The target is a type II toxin-antitoxin system RelE/ParE family toxin from Legionellales.

Target sequence: MKIIKTKHFDKWAIKNRVSDESLNIAAKEIAIEIYEANYGGGVIKKRVANKGRGKSGSTRSIVAFKKGKHCFFVFGFEKNAKSDISSNEEKAFKIVAKSLLAYSDVEIDKLIEEGALVGVENE

Starting nanobody, numbered sequentially rather than by an antibody scheme: EVQLVESGGGLVQPGRSLTLSCAASGSISSLDTAGWYRQAPGKQRELVAAIILAELHYADSVKGRFTISRDNAKNSIYLQMNSLRPEDTALYYCARFVFGSDDDAYWGQGTQVTVSS

The two are predicted to dock like this:
Amino acid sequence: MKIIKTKHFDKWAIKNRVSDESLNIAAKEIAIEIYEANYGGGVIKKRVANKGRGKSGSTRSIVAFKKGKHCFFVFGFEKNAKSDISSNEEKAFKIVAKSLLAYSDVEIDKLIEEGALVGVENE
Amino acid sequence: EVQLVESGGGLVQPGRSLTLSCAASGSISSLDTAGWYRQAPGKQRELVAAIILAELHYADSVKGRFTISRDNAKNSIYLQMNSLRPEDTALYYCARFVFGSDDDAYWGQGTQVTVSS
Repeated sequence: MKIIKTKHFDKWAIKNRVSDESLNIAAKEIAIEIYEANYGGGVIKKRVANKGRGKSGSTRSIVAFKKGKHCFFVFGFEKNAKSDISSNEEKAFKIVAKSLLAYSDVEIDKLIEEGALVGVENE
Repeated sequence: EVQLVESGGGLVQPGRSLTLSCAASGSISSLDTAGWYRQAPGKQRELVAAIILAELHYADSVKGRFTISRDNAKNSIYLQMNSLRPEDTALYYCARFVFGSDDDAYWGQGTQVTVSS
């Protein structure tokens, strides 16, 4: 299972000090069905630790995941800034998840090479 | 308030092309989500193409034939429709919303596309 960031999420994660280590932990938890919400269509809300800030991690990630597929981090937000995604955002994320989860391994590797996707270092 | 006005629809023969335009009355951020939806008589509105978080997405039925684009200088969103088929006949709507906002999506009035020999 590859763990992947969209370019938008990578920029957000850097700004919000969300490490690849925290994403690896979150992805492993998602793989064993530990998450905050499942919106269907492979769209999952997952708590991700905010490493290096001192307080407990209060960020949430929207993740595209299906069993036997790869794990894609799509969108991040802080709990205090946003309690949940809207109906319009949920519909949009289902569109994004369908696209991401349809990529073959070859297509994913090419997109990472081109910088359109960003791989998470495997531990 | 943002208003969206679609144009470019019409009657065309199968295999031909059309370009739809969606002009916004207010400024469009590069972070806005924008999309084209369509509704045929007696059917539910369906996604055709969208720009979501700066990425392009397409319904399977139009992939490879349709292209969505955005021109921020003209506050406009476009749908290039190539190799049109009778099943593409529908009322086409432009829509947008801003991520992180509780505001409802903004919709245009629609422009009719009819593909018939």

Every structure and binding outcome here comes from a computed prediction, not a measurement.

## Candidate 1: E55I and F99I

Put simply, E55I with F99I is predicted to make the binder stick more tightly. In CDR2, E55 has no steady contact, whereas I55 packs against target V96 and L100. In CDR3, I99 keeps the phenylalanine's contacts with target F75, E89 and F93 but loses A92. Binder L53 also gains target V74, while binder H57 loses target V96.

Covering more hydrophobic surface at 55 is a plausible cause, though neither substitution is tested alone. This pair becomes the incumbent, the design that further candidates build on.

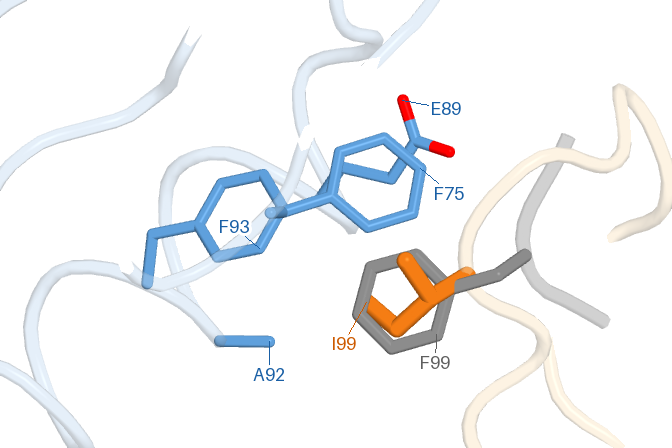
F99I beside target F75, E89, A92 and F93, with the old side chain gray, the new one orange and target residues blue. Each close-up shows one of several predicted models, with close polar atoms joined by dashes; a bond that most other predictions lack is treated as absent in the text.

## Candidate 2: L56W and G100V

L56W with G100V weakens predicted binding. CDR2 position 56 keeps its backbone hydrogen bond to target S99, and the tryptophan adds no contact. In CDR3, V100 trades glycine's backbone hydrogen bond to target E89 for packing against target F75, and binder L53 loses target V74. The lost bond may outweigh the new packing. The incumbent stays.

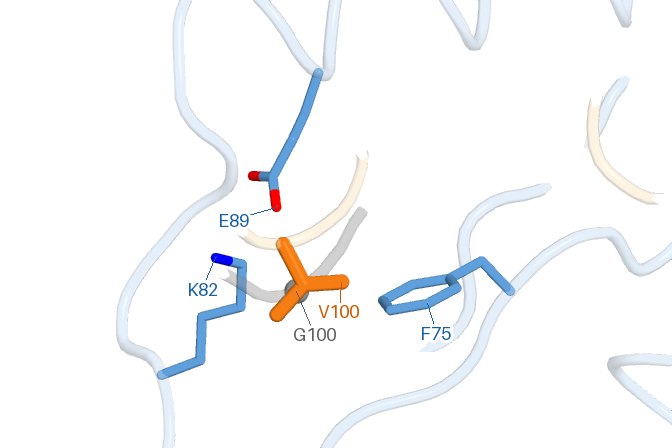
G100V beside target F75, K82 and E89.

## Candidate 3: L53S and G100Y

The computed verdict on L53S with G100Y is a large loss. In the incumbent, CDR2's L53 rests against target H8, V74 and F75, and binder G100 bonds to target E89. The variant cannot be placed reliably, so its contacts are unknown. Serine probably gives up hydrophobic packing, and tyrosine may crowd CDR3. Both are dropped.

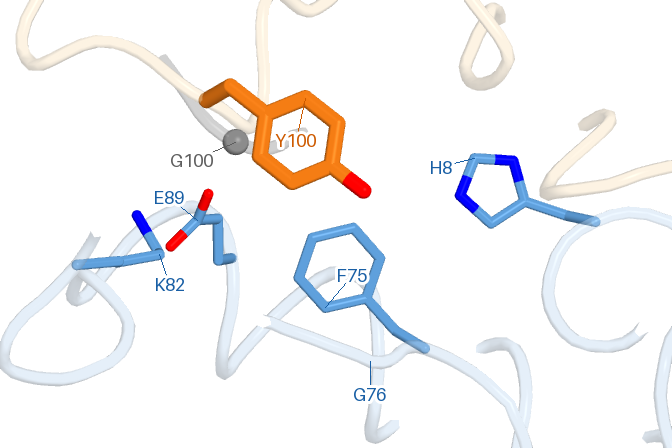
G100Y laid onto the incumbent's pose, with target H8, F75, G76, K82 and E89.

## Candidate 4: D104S

Honestly, the D104S mutant looks like a wash in the prediction. Aspartate and serine at this CDR3 position both just graze target N88, so the negative charge seems to contribute little. The incumbent keeps D104.

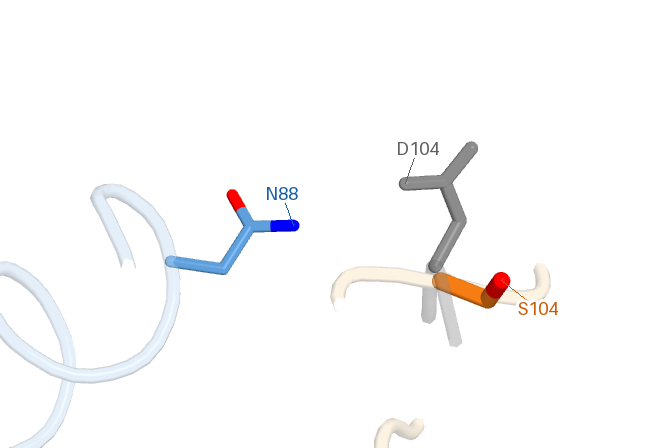
D104S beside target N88.

## Candidate 5: L53N and I99K

For predicted binding, L53N with I99K is severely detrimental. The incumbent's L53 and I99 both touch target F75, and between them also cover target V74 and F93. Burying an amide and a charged amine against such nonpolar surface would probably be costly, although the variant has no dependable pose to inspect. Neither is kept.

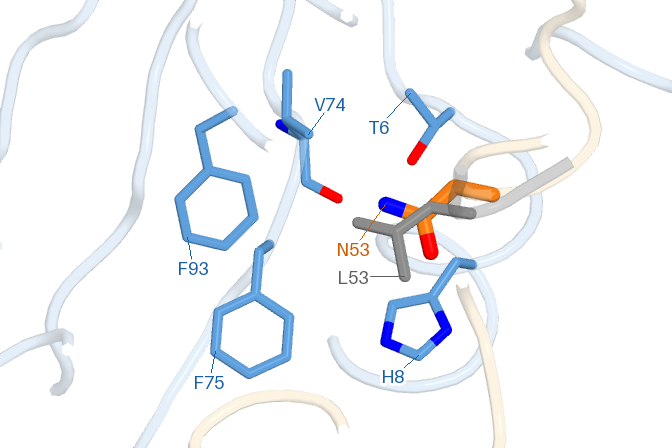
L53N laid onto the incumbent's pose, with target T6, H8, V74, F75 and F93.

## Candidate 6: D104S and A105S

With D104S and A105S, the binder is expected to stick about as before. Both CDR3 positions lose their faint touch on target N88, and binder L53 slips off target V74. These contacts appear to be worth little, and the incumbent stands.

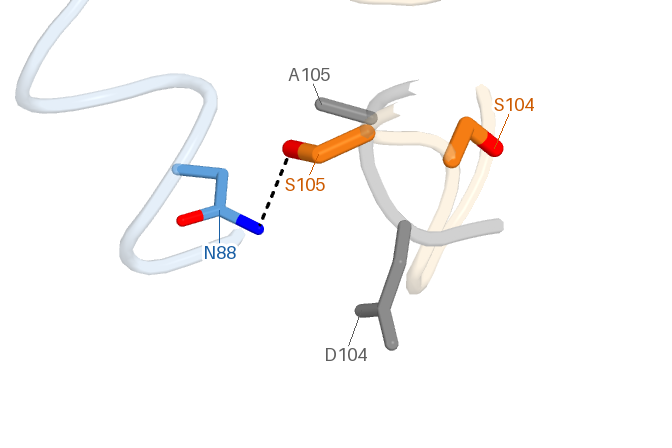
A105S and D104S beside target N88.

## Candidate 7: I52L and L53I

I52L with L53I sharply weakens modelled binding and is discarded. In the incumbent, CDR2's I52 lies against A92, I95 and V96 on a target helix, while its neighbour L53 meets target H8, V74 and F75. The variant finds no convincing placement. Since leucine and isoleucine are isomers with different branching, this surface seems to select for shape as well as hydrophobicity.

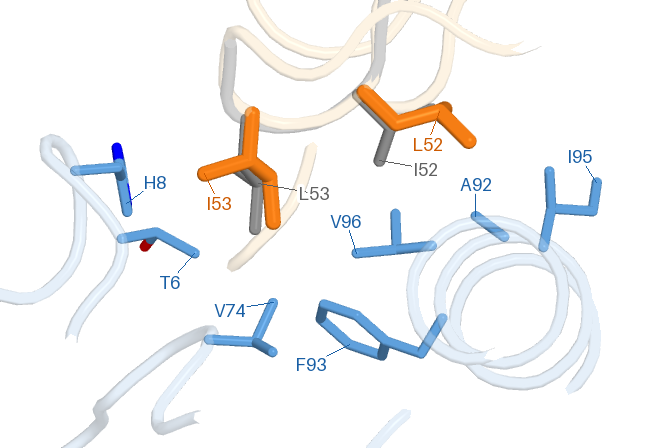
L53I and I52L with target T6, H8, V74, A92, F93, I95 and V96.

## Candidate 8: I99L and G100L

For I99L with G100L, the predicted verdict is neutral. Binder L99 retains target F75, E89 and F93. The leucine at binder position 100 reaches target F75 and K82 while preserving the backbone bond to E89, and binder H57 gains target K98.

So position 100 can accept a side chain, and the preserved bond may be what separates this from the valine variant. The extra packing brings no clear benefit, and the incumbent remains.

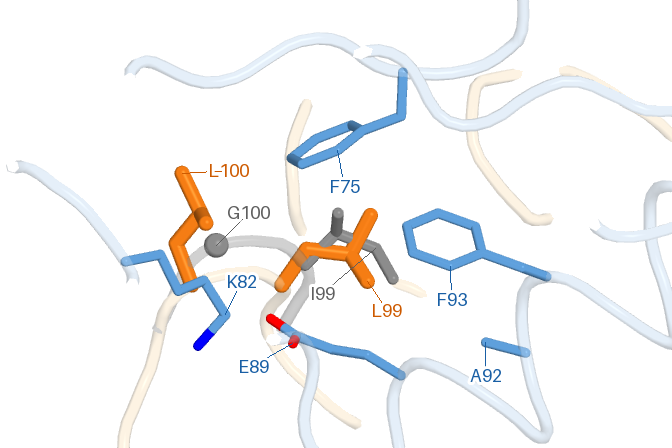
I99L and G100L with target F75, K82, E89, A92 and F93.

## Candidate 9: D103E and A105I

The D103E and A105I mutant looks like an improvement in the model. In CDR3, A105 only brushes target N88, whereas the larger isoleucine packs against it. Position 103 has no steady contact before or after, and binder L53 loses target V74. Better filling beside N88 could explain the gain, but the two substitutions are not separated. Both enter the incumbent.

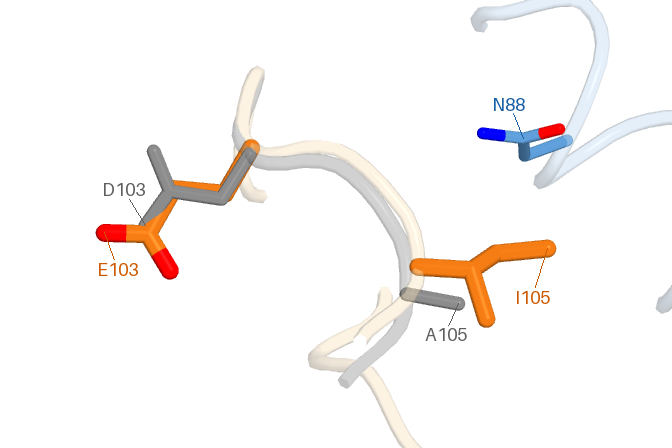
A105I and D103E beside target N88.

## Candidate 10: I52V and L53D

For binding to the target, I52V with L53D is predicted to be highly detrimental, and no trustworthy pose emerges. Valine shortens the side chain that meets target A92, I95 and V96, while aspartate puts a charge where leucine lies against target H8 and F75. Lost packing and the cost of stripping water from a carboxylate could both contribute. The incumbent holds.

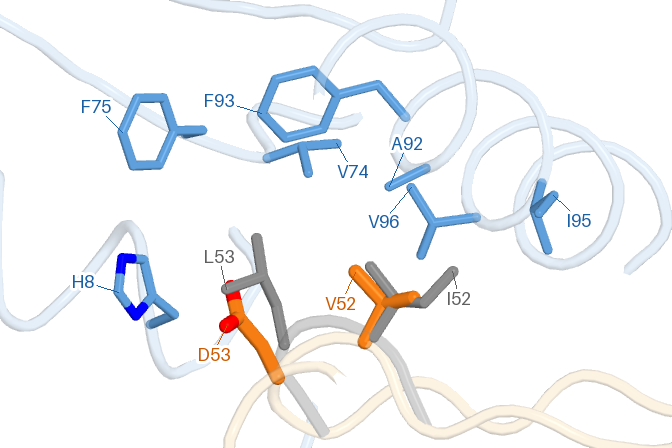
I52V and L53D laid onto the incumbent's pose, with target H8, V74, F75, A92, F93, I95 and V96.

## Candidate 11: T33N

Put simply, T33N makes the modelled binder stick more tightly. Neither threonine nor asparagine at this CDR1 position contacts the target steadily, so direct contacts do not explain it. Elsewhere, binder L53 gains target F93, binder H57 gains target K98, and binder F97 gains target I95. The asparagine may help neighbouring loops settle against the helix. N33 joins the incumbent.

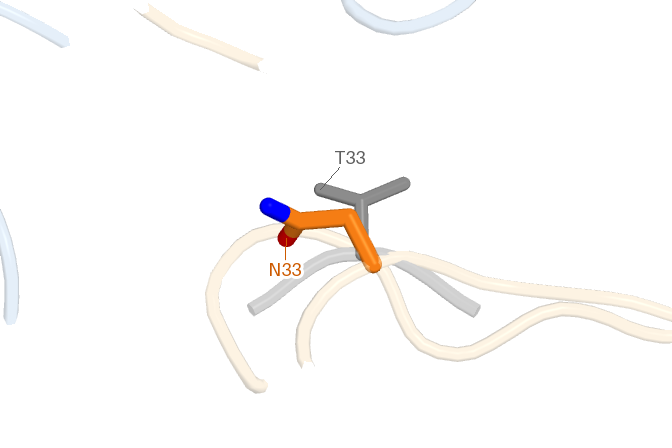
T33N, with no target residue close enough to draw.

## Candidate 12: I52V and E103T

I52V with E103T greatly weakens predicted binding. Binder V52 still touches target A92 and V96 but, being a carbon smaller, misses I95. The incumbent's E103 by now makes a backbone hydrogen bond to target N88, which T103 merely grazes. Binder I99 also loses target E89. The grip seems to loosen along the helix, and either substitution could be responsible. Neither carries forward.

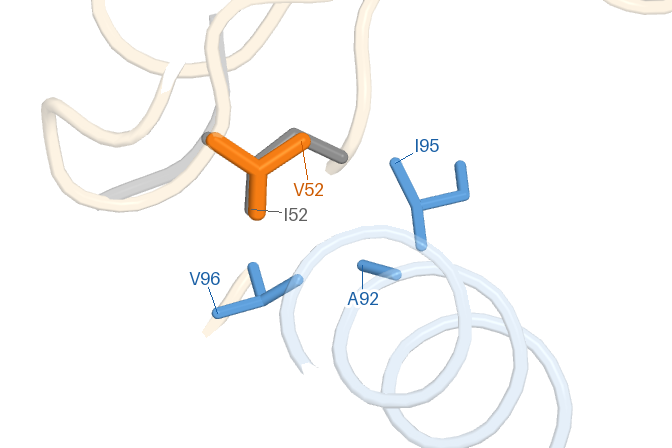
I52V beside target A92, I95 and V96.

## Candidate 13: S29A

The computed verdict on S29A is neutral. This CDR1 position has no steady target contact with either residue, so removing the hydroxyl presumably costs the interface nothing. The incumbent keeps serine.

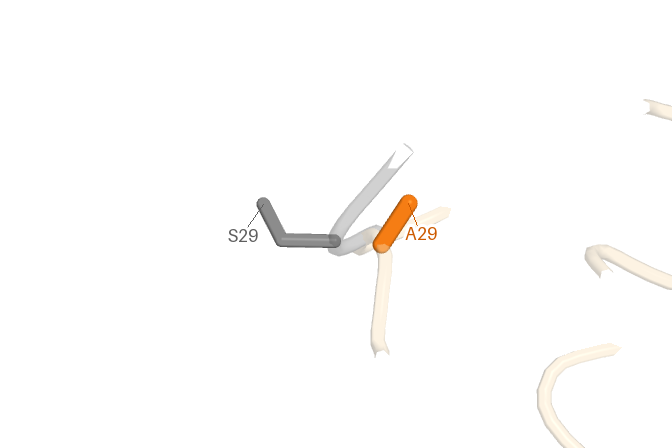
S29A, with no target residue near enough to show.

## Candidate 14: F97I

Honestly, F97I looks like a wash for predicted binding. CDR3's F97 packs against target A92 and I95, while I97 only skims A92, and binder I105 loses its packing on target N88. The contacts do not explain why this costs so little, but the aromatic ring appears dispensable. The incumbent is unchanged.

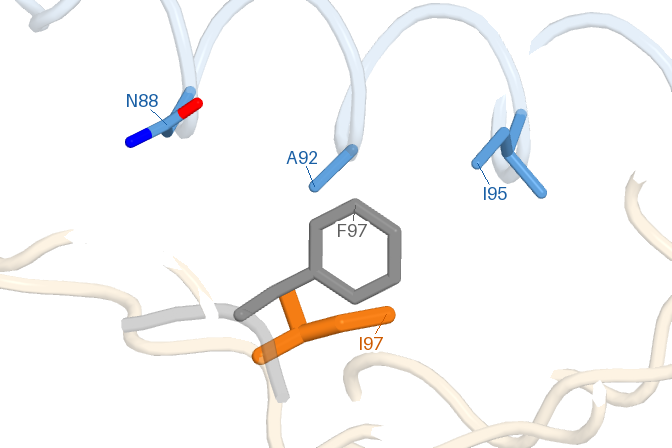
F97I beside target N88, A92 and I95.

## Candidate 15: D104N

For modelled binding, D104N is neutral. In the current incumbent, D104 hydrogen-bonds to target N88, whereas the uncharged asparagine makes only glancing contact. The bond may be worth little because water can satisfy the same groups. D104 stays.

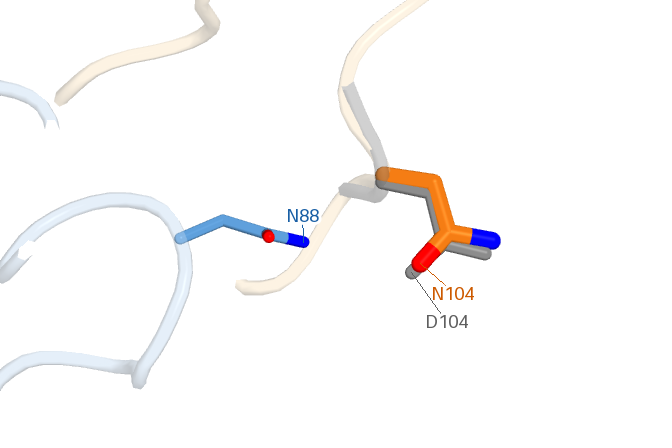
D104N beside target N88.

## Candidate 16: S29A and F97I

Together, S29A and F97I are predicted to leave the binder sticking much as before. Position 29 still lacks steady contact, and I97 again gives up target I95 and scarcely reaches A92. This matches each substitution's behaviour alone, and the pair is not adopted.

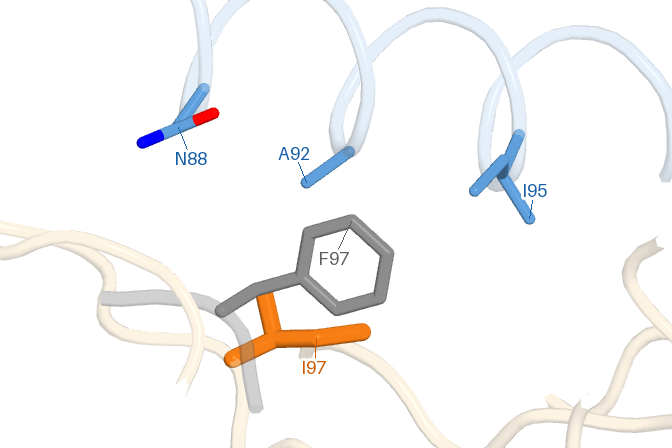
F97I with target N88, A92 and I95.

## Candidate 17: L56I and D104N

L56I with D104N has no appreciable effect on computed binding. Binder position 56 bonds to target S99 through its backbone, which isoleucine supplies just as leucine does. N104 again reduces the hydrogen bond with target N88 to a light touch. The incumbent stays.

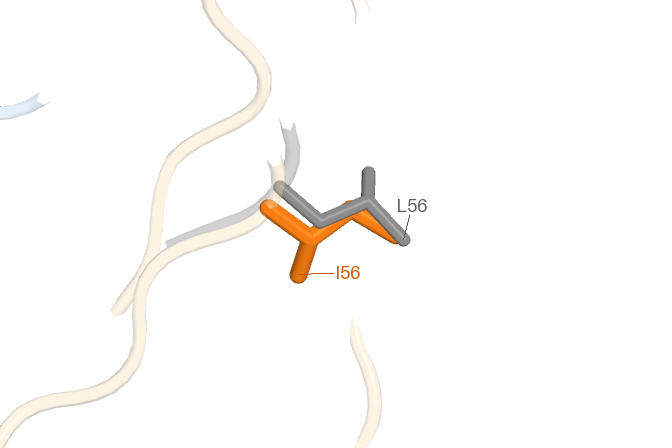
L56I, with no target residue close enough to draw.

## What this target wants

The best design is candidate 11, which carries T33N, E55I, F99I, D103E and A105I. It is predicted to bind far better than the start, with a confidently modelled interface.

Final sequence: EVQLVESGGGLVQPGRSLTLSCAASGSISSLDNAGWYRQAPGKQRELVAAIILAILHYADSVKGRFTISRDNAKNSIYLQMNSLRPEDTALYYCARFVIGSDEDIYWGQGTQVTVSS

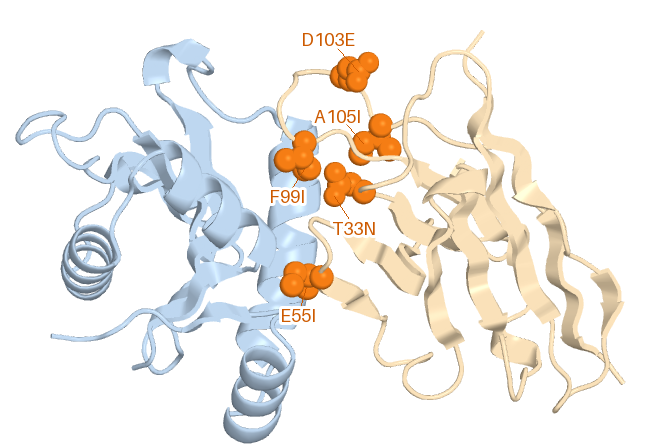
The final complex, with the target pale blue, the binder pale orange and side chains that differ from the start as orange spheres.

The predictions favor closely fitted aliphatic side chains over the target's hydrophobic helix face and its surroundings. In CDR2, I52 covers target A92, I95 and V96, L53 meets target H8 and F93, and I55 reaches target T6, V96 and L100. At binder position 99, isoleucine or leucine suits target F75, E89 and F93. Binder L47, H57 and F97 gather around target I95, though 97 also tolerates isoleucine.

Around that core, the favored design hydrogen-bonds to target S99 through binder H57 and the backbone of 56, to target E89 through the backbones of 100 and 101, and to target N88 through the backbone of 103, with I105 packing alongside. Asparagine at 33 helps, apparently indirectly, while 29 and 104 tolerate the changes tried.

Above all, the predictions argue against disturbing binder I52 and L53. Every candidate that alters either fares far worse, even with conservative replacements, although each carries two substitutions. With the same caveat, they disfavor a charge at 99 and changes that sacrifice the backbone bonds at 100 or 103.